Single mutations in a nanobody designed against an ArsR family regulator

The starting design was a 113-residue nanobody (VHH), modelled with both its CDR loops and its framework against an ArsR family transcriptional regulator from Candidatus Lokiarchaeota, or possibly one domain of that protein. All structures and outcomes were computed rather than measured, with each effect derived by comparing predicted complexes. Numbering runs sequentially along each chain and follows no antibody scheme.

Target sequence: MSELTEKIADFLKVLSDQTRLEILELLKNGEKTSKDIQTTLDKSQSTVSQHLKRLYDEDLILFEEKDNLKYYKIKYYYIFKILSFIQSFVITLQKDKVRKLTEYDRYDTLT

Starting nanobody sequence: QVQLQESGGGLVQAGGSLRLSCAASGNTRLTKDMGWYRQAPGKEREFVAAIFGDGSTFYADSVKGRFTISRDNAKNTVYLQMNSLKPEDTAVYYCASPGQTYWGQGTQVTVSS

Predicted starting complex, target first:
């Protein structure tokens, strides 16, 4: 298995968490402190700290210190283009599921 | 190393337009993805718009439909066309390279009501 394939797998594991995806969305328009993220997502300090470390270690976010506070922000905004392609495909898969259910309903009810 | 220089800021009435420029020099291979950011007094710096090496763009929700990012590769220059300006757009505007490694000095935009 190539080193690049292993790095791709590690990257995908970082994105495979709902809370980390929500953190990325919160940071999309600007920087936030850990407390801002905790309050908005209704998550504990320890939970948010663990997710921020995972995102930071994978180079998806960075921070700047101002007055002894860390202000987290998106490192590479291209992440949102990547997520939008994934979202589009997920929607395609869900449309197939809904279409199959709708075809079943047509046989059961009305045409 | 990359040097970034913003220009085109100024004072404008609400509803007006400005075009900002970000000229890059040095190792311009490092400027394939570029972004605009802004910071109003007493506020956190916020993302405005990005343009990527594949030509695609991404905009903050607050500027969609009013601002357009574009690039002239021959001049190594990225532009931000700002239309329908509001007092809330008042800020220092910065351009930045990928990963926010290199920043310009900023250009002031002031929108009066």
């Amino acid at each position: 298995m190539s080193e690049l394939t292993e790095k791709i797998a590690d990257f995908l594991k970082v994105l495979s968490d709902q809370t980390r995806l929500e953190i990325l969305e919160l940071l999309k328009n600007g920087e936030k402190t850990s407390k801002d993220i905790q309050t908005t997502l209704d998550k504990s300090q320890s939970t948010v700290s663990q997710h921020l470390k995972r995102l930071y270690d994978e180079d998806l976010i960075l921070f700047e210190e101002k007055d002894n506070l860390k202000y987290y922000k998106i490192k590479y905004y291209y992440i949102f283009k990547i997520l939008s392609f994934i979202q589009s495909f997920v929607i395609t898969l869900q449309k197939d599921k809904v279409r199959k259910l709708t075809e079943y309903d047509r046989y059961d009810t009305l045409t | 190393q990359v040097q970034l220089q913003e220009s085109g800021g100024g004072l404008v009435q609400a509803g007006g337009s400005l075009r900002l420029s970000c000229a890059a020099s040095g190792n311009t291979r490092l400027t394939k993805d570029m972004g605009w950011y802004r910071q109003a007094p007493g506020k956190e710096r916020e993302f405005v718009a990005a343009i990527f090496g594949d030509g695609s763009t991404f905009y903050a929700d607050s500027v969609k439909g009013r601002f357009t990012i574009s690039r002239d590769n021959a001049k190594n220059t990225v532009y931000l066309q700002m239309n329908s300006l509001k007092p809330e757009d008042t800020a220092v505007y910065y351009c930045a390279s990928p990963g926010q490694t290199y920043w310009g000095q900023g250009t002031q935009v002031t929108v009066s009501s």

The binder's CDR2 lay against helical residues of the target. Binder F52 packed on target Y77, Y78 and K81, binder F58 on target K28, Y77 and F80, and binder D54 hydrogen-bonded to target Y78. In CDR3, P98 rested on target Y76, while Q100 met target K73 and the backbone of I74. Framework residues Y37 and F47 also leaned on target Y77, and R45, F47 and D61 made backbone hydrogen bonds with the target loop holding N29 and E31. Binder E44 and R45 sat near like charges, target D36 and K73 respectively.

Each round made one mutation in the binder and compared the variant with the baseline, meaning the best design up to that point.

Round 1 introduced T57->E in CDR2. Next to the baseline, the variant was predicted to bind the target far worse. The threonine had only grazed target K81, and the glutamate variant could not be docked with confidence. A negative charge near a lysine might seem favorable, and so faint an original contact did not explain the loss.

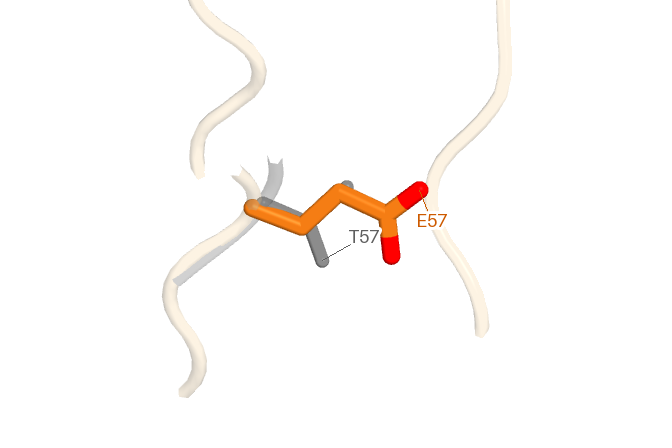
T57->E laid onto the earlier pose, with the old side chain gray and the new one orange; target residues, blue in these close-ups, are too distant to be drawn. Only one of the repeated predictions is pictured each time, with dashes for its possible hydrogen bonds; the discussion ignores those that don't recur across predictions.

Round 2 tested D54->L, also in CDR2. The variant was expected to bind much less avidly than the baseline. The aspartate had hydrogen-bonded to target Y78, whereas no reliable pose emerged with leucine. Leucine is similar in size but has no polar side-chain atoms, which suggested that polarity mattered here.

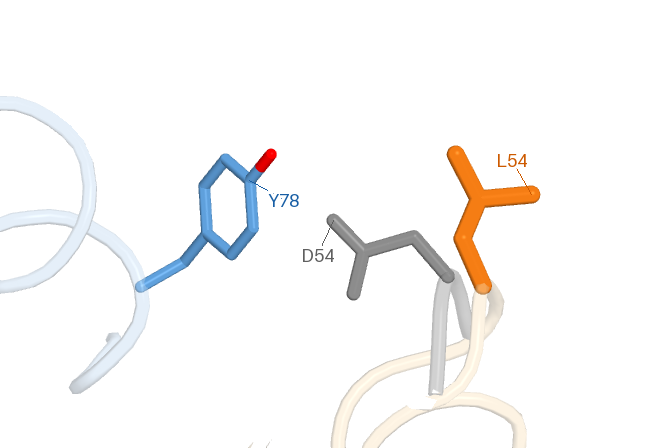
D54->L beside target Y78.

Round 3 made K32->F in CDR1, and the predicted binding improved. Neither the lysine nor the phenylalanine held a steady contact with the target, so the contacts offered no explanation. An indirect effect, through the loop's shape or the removal of a positive charge, was possible. The mutation was carried into the baseline.

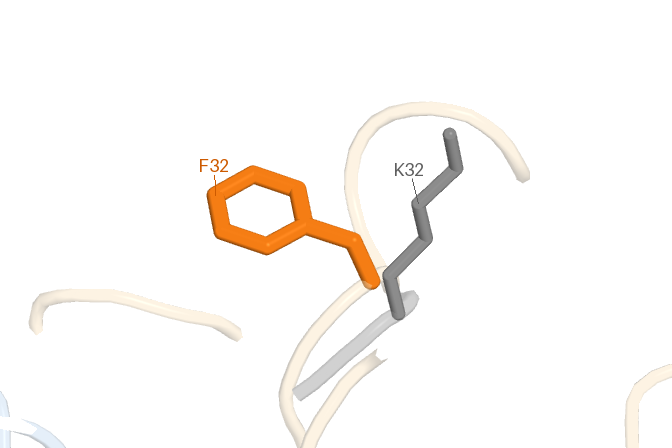
K32->F, with no target residue near enough to be drawn.

In round 4, F52->A in CDR2, the predicted affinity decreased. The phenylalanine had spanned target Y77, Y78 and K81, but alanine reached only Y78. Its neighbors adjusted: binder A50 met target Y77, S56 hydrogen-bonded to target K81, and F58 touched target Y78. Meanwhile, binder Y37 lost target Y77 and F58 lost target K28. The new contacts apparently could not replace a large nonpolar side chain.

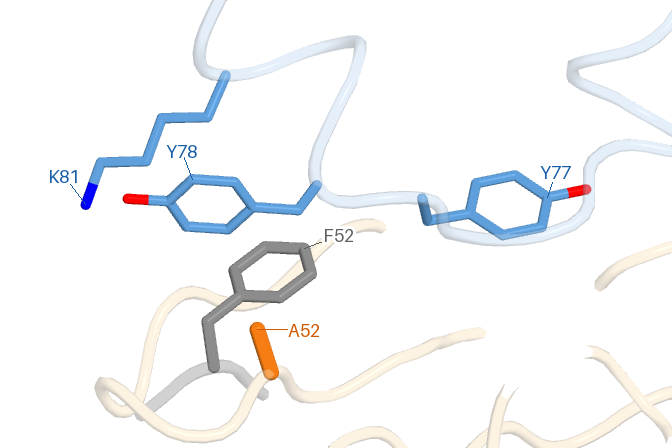
F52->A with target Y77, Y78 and K81.

Round 5 placed P98->N in CDR3. Compared with the baseline, this variant bound far worse in the prediction. The proline had lain against target Y76, and with asparagine the binder's placement became uncertain. Proline offers an aromatic ring a nonpolar surface and also stiffens its own loop, and the loss of either property may have been responsible.

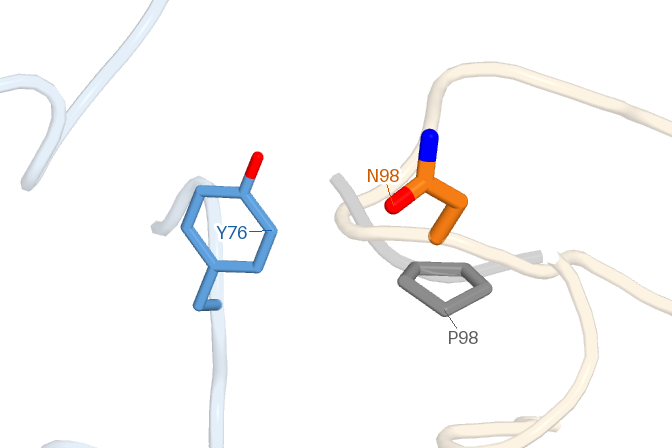
P98->N laid onto the earlier pose, next to target Y76.

Round 6 changed the adjacent CDR3 residue, G99->V. The variant was predicted to hold the target much less avidly than the baseline. The glycine had brushed target L62, K75 and Y76, and the valine variant gave no dependable complex. A branched side chain may have lacked room, or the loop may have needed backbone angles that glycine adopts most easily.

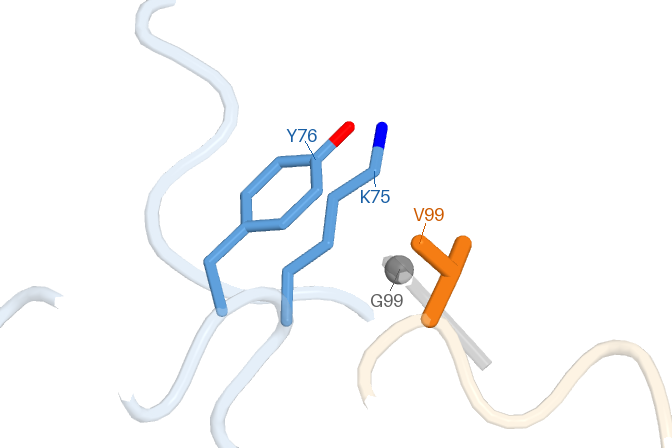
G99->V near target K75 and Y76.

With S56->R in CDR2, round 7, the computed binding worsened sharply. The serine had made only glancing contact with target Y78 and K81, and the arginine variant had no trustworthy pose. A long, positively charged side chain could have crowded this spot and been repelled by the target's lysine.

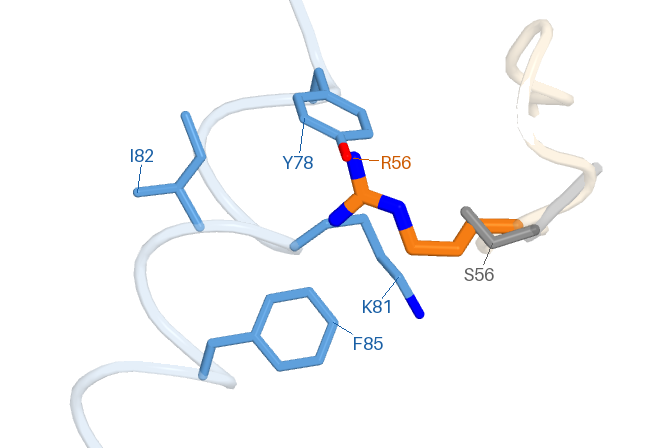
S56->R laid onto the earlier pose, with target Y78, K81, I82 and F85.

Round 8 tried F52->Q, and the predicted affinity fell steeply. The phenylalanine had packed against target Y77, Y78 and K81, but the glutamine variant could not be placed reliably. Although longer than alanine, glutamine fared worse, so reach alone seemed insufficient. Its polar amide was probably a poor match for the tyrosine rings and the lysine's hydrocarbon stem.

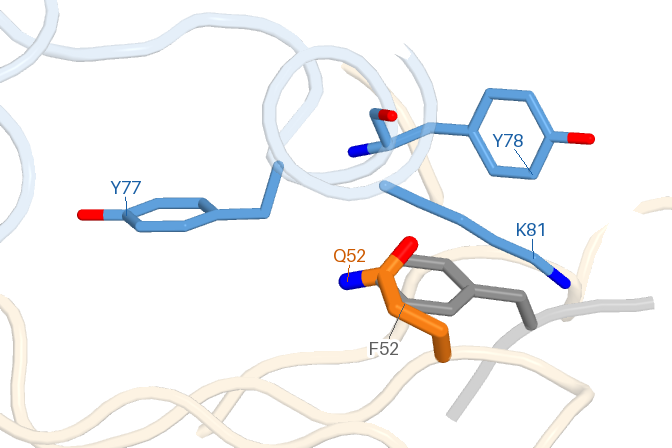
F52->Q with target Y77, Y78 and K81.

Round 9 examined G99->P. Set against the baseline, the variant was modelled as binding worse. The glycine's light touches on target L62, K75 and Y76 gave way to proline packing on K75. The compact ring cost less than valine had, but its new contact brought no net benefit, consistent with a position short of space or dependent on glycine's flexibility.

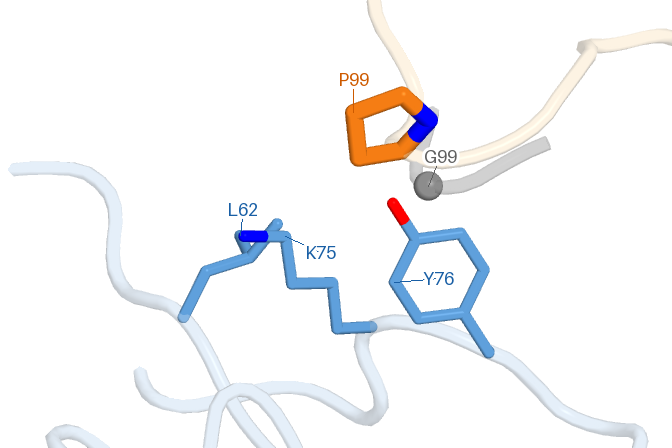
G99->P with target L62, K75 and Y76.

Round 10 introduced Q100->P in CDR3. The variant was expected to bind far less avidly than the baseline. The glutamine had packed on target K73 and hydrogen-bonded to both that residue and the backbone of target I74. No convincing pose was found with proline, which can make neither side-chain hydrogen bond and may also have distorted the loop.

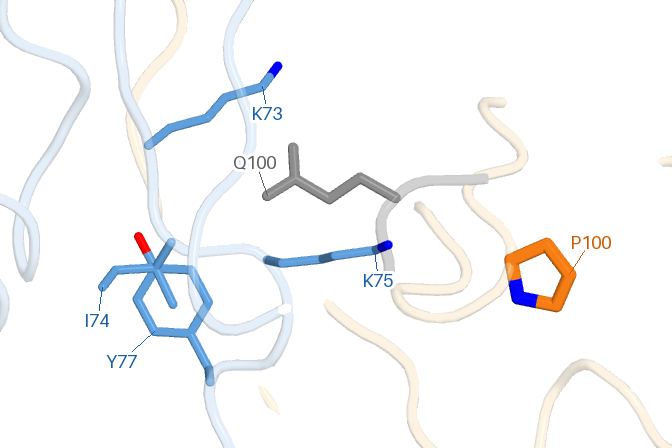
Q100->P laid onto the earlier pose, with target K73, I74, K75 and Y77.

In round 11, D33->F in CDR1, the predicted binding worsened greatly. The aspartate had no persistent contact with the target, yet the phenylalanine variant lacked a reliable pose altogether. No lost contact accounted for this, although a rigid, nonpolar ring may have suited the surroundings badly.

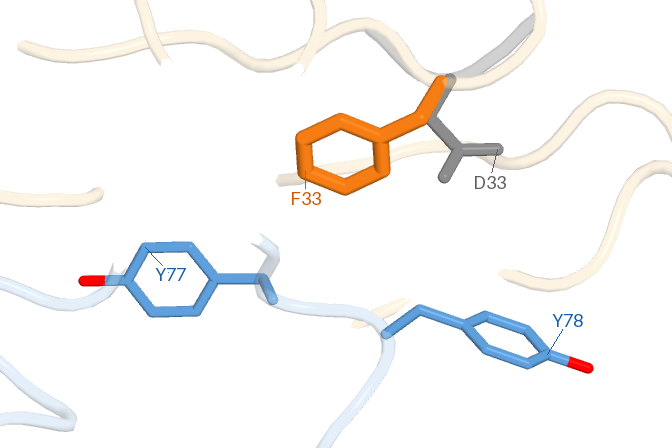
D33->F laid onto the earlier pose, near target Y77 and Y78.

Round 12 tested F52->S, and the computed affinity dropped substantially. Like alanine, serine kept target Y78 but gave up Y77 and K81. Binder A50 and S56 took up packing on those two residues respectively, while F58 lost target K28 and Q100 lost its hydrogen bond to target K73. Being both small and polar, serine seemed to combine the drawbacks of alanine and glutamine.

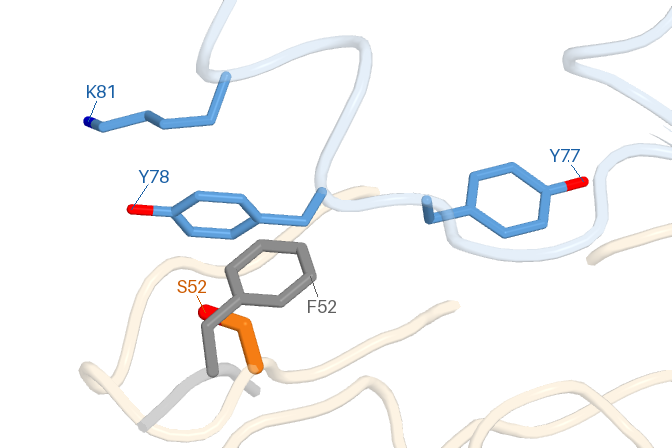
F52->S with target Y77, Y78 and K81.

Round 13 made S56->Y. Next to the baseline, the variant was predicted to bind far worse. Where serine had skimmed target Y78 and K81, tyrosine packed on K81. Binder D54 gained a salt bridge to that lysine, but F52 lost its packing there. Because uncharged tyrosine and charged arginine both did badly, bulk was the likelier shared problem at position 56.

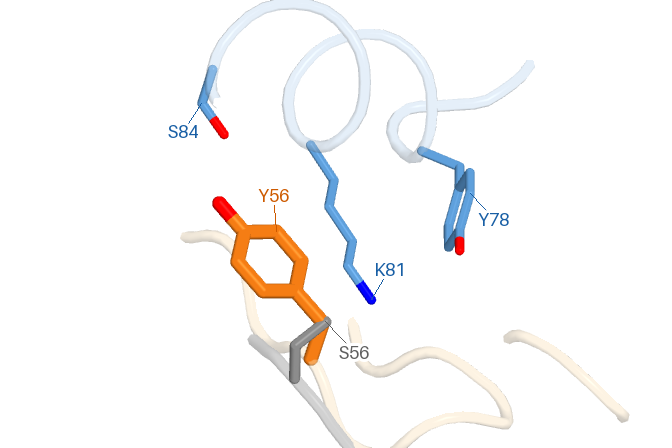
S56->Y with target Y78, K81 and S84.

Round 14 introduced F58->W in CDR2. The variant was expected to bind less avidly than the baseline. Tryptophan retained the phenylalanine's contacts with target K28 and F80 and added K81 and S84, but it no longer packed on target Y77. Binder E44 also lost its packing on target Y71. The contact with Y77 may have been worth more than the wider reach along the helix.

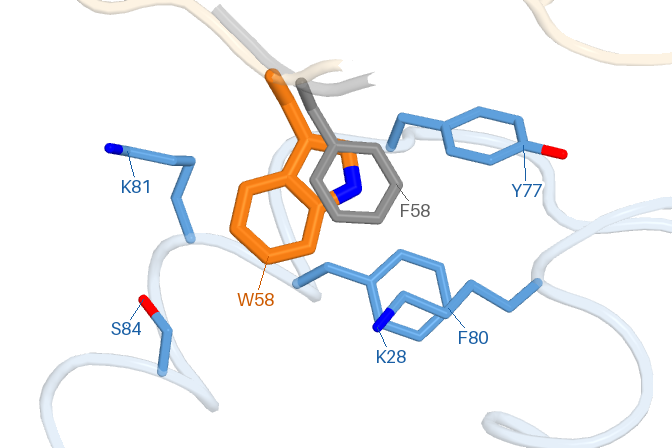
F58->W with target K28, Y77, F80, K81 and S84.

With G99->M in round 15, the modelled binding worsened severely. The glycine had sat lightly against target L62, K75 and Y76, and the methionine variant could not be confidently positioned. Branched, cyclic and flexible side chains had now all scored below glycine, suggesting that this part of CDR3 was best left without one.

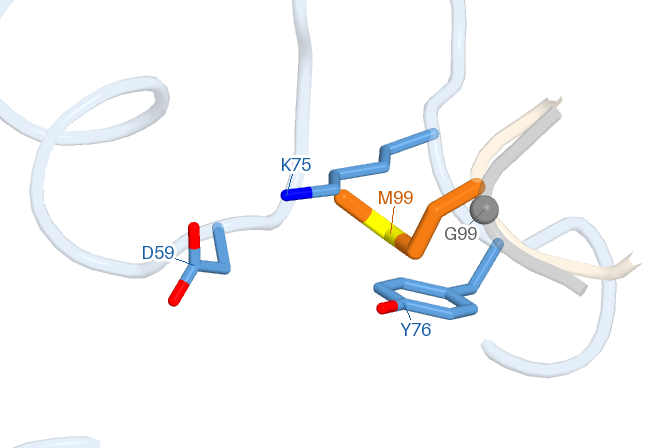
G99->M laid onto the earlier pose, with target D59, K75 and Y76.

Round 16 tested D33->E, and the predicted affinity increased. The aspartate had not engaged the target steadily, whereas glutamate packed on target Y76 and Y77 and hydrogen-bonded to the backbone of Y77 and Y78. Binder F32 also began to pack on target Y76. One extra methylene apparently brought the carboxylate within reach of backbone NH groups, which often lack partners at the start of a helix. Phenylalanine could not have made such bonds. E33 joined F32 in the baseline.

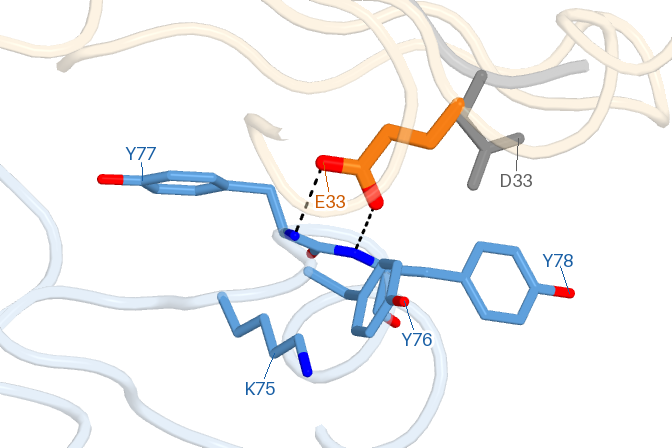
D33->E with target K75, Y76, Y77 and Y78.

Round 17 made D54->W. Relative to the baseline, the variant was predicted to bind far worse. By this stage the aspartate only just touched target Y78, and tryptophan made no lasting contact. That small difference hardly explained the size of the drop. Taken with the leucine result, it suggested a preference for a small polar or acidic residue over a hydrophobic one.

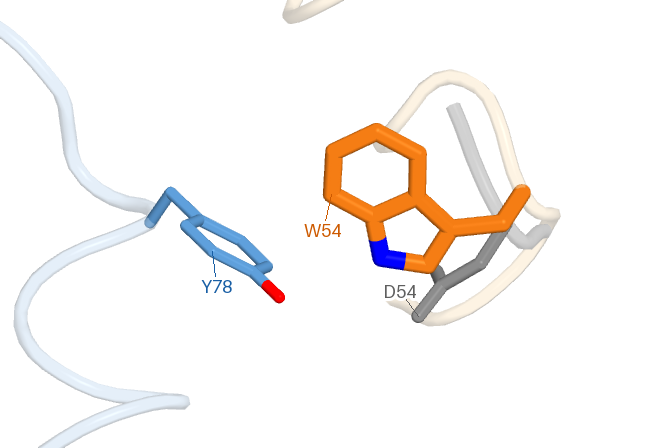
D54->W near target Y78.

Round 18 examined F52->L. The variant was expected to bind more avidly than the baseline. Leucine preserved the packing on target Y77, Y78 and K81. Binder A50 gained contact with target Y77 as Y37 lost it, and F47 formed a backbone hydrogen bond to target E31, although binder E46 came close to that like charge. Unlike alanine, serine and glutamine, leucine was both sizeable and nonpolar, and it may have fitted more snugly than the flat ring. Those three, however, had been tested before E33 was present. L52 was carried forward.

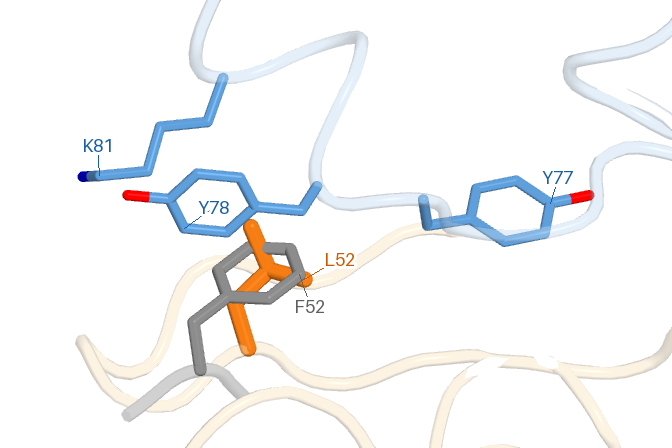
F52->L with target Y77, Y78 and K81.

In round 19, R29->W in CDR1, the predicted binding held about steady. Neither arginine nor tryptophan contacted the target consistently, which probably explained why so large a chemical change mattered so little. The baseline kept its arginine.

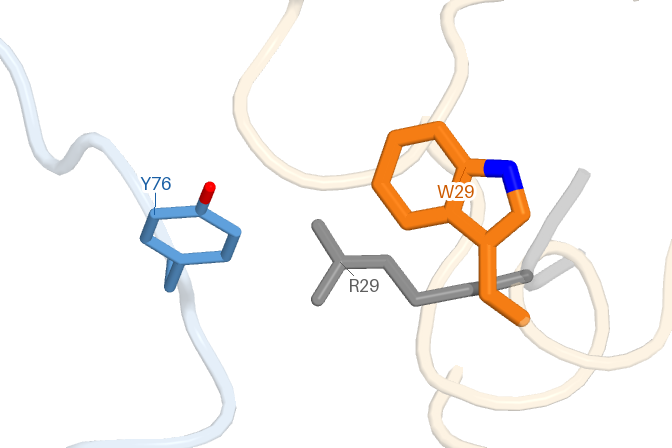
R29->W with target Y76.

The best design overall carried K32->F, D33->E and F52->L. It was predicted to bind far better than the starting design, and its interface was modelled with confidence.

Final nanobody sequence: QVQLQESGGGLVQAGGSLRLSCAASGNTRLTFEMGWYRQAPGKEREFVAAILGDGSTFYADSVKGRFTISRDNAKNTVYLQMNSLKPEDTAVYYCASPGQTYWGQGTQVTVSS

In this complex, binder F32 packed on target Y76 and Y78, and binder D54 formed a salt bridge with target K81. In the framework, R45 paired with target E64 and E44 packed on target K66 and Y71, while E46 remained near the like charge of target E31.

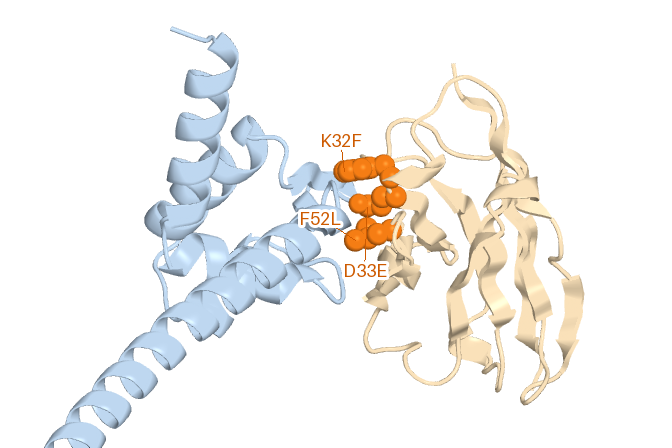
The final complex, with the target pale blue, the binder pale orange and the side chains that differ from the start as orange spheres.

Overall, the predictions favored a binder that closely covered target Y76, Y77, Y78 and K81. In CDR1, they preferred phenylalanine to lysine at position 32, and glutamate at 33, where it could reach the target's backbone. In CDR2, they favored a sizeable nonpolar residue at 52, with leucine the best tested, along with aspartate at 54, a small serine at 56 and threonine over glutamate at 57. Phenylalanine was preferred at 58, against target K28, Y77 and F80. In CDR3, they favored proline at 98 against target Y76, glycine at 99, and glutamine at 100 bonded to the backbone of target I74. The framework contacts persisted in altered form but were not probed by mutation.

The predictions argued against small or polar residues at binder position 52, hydrophobic ones at 54, a phenyl ring at 33, added bulk at 56, 58 or 99, asparagine at 98 and proline at 100. New contacts were often accompanied by weaker predicted binding when they displaced existing packing on target Y77 or K81.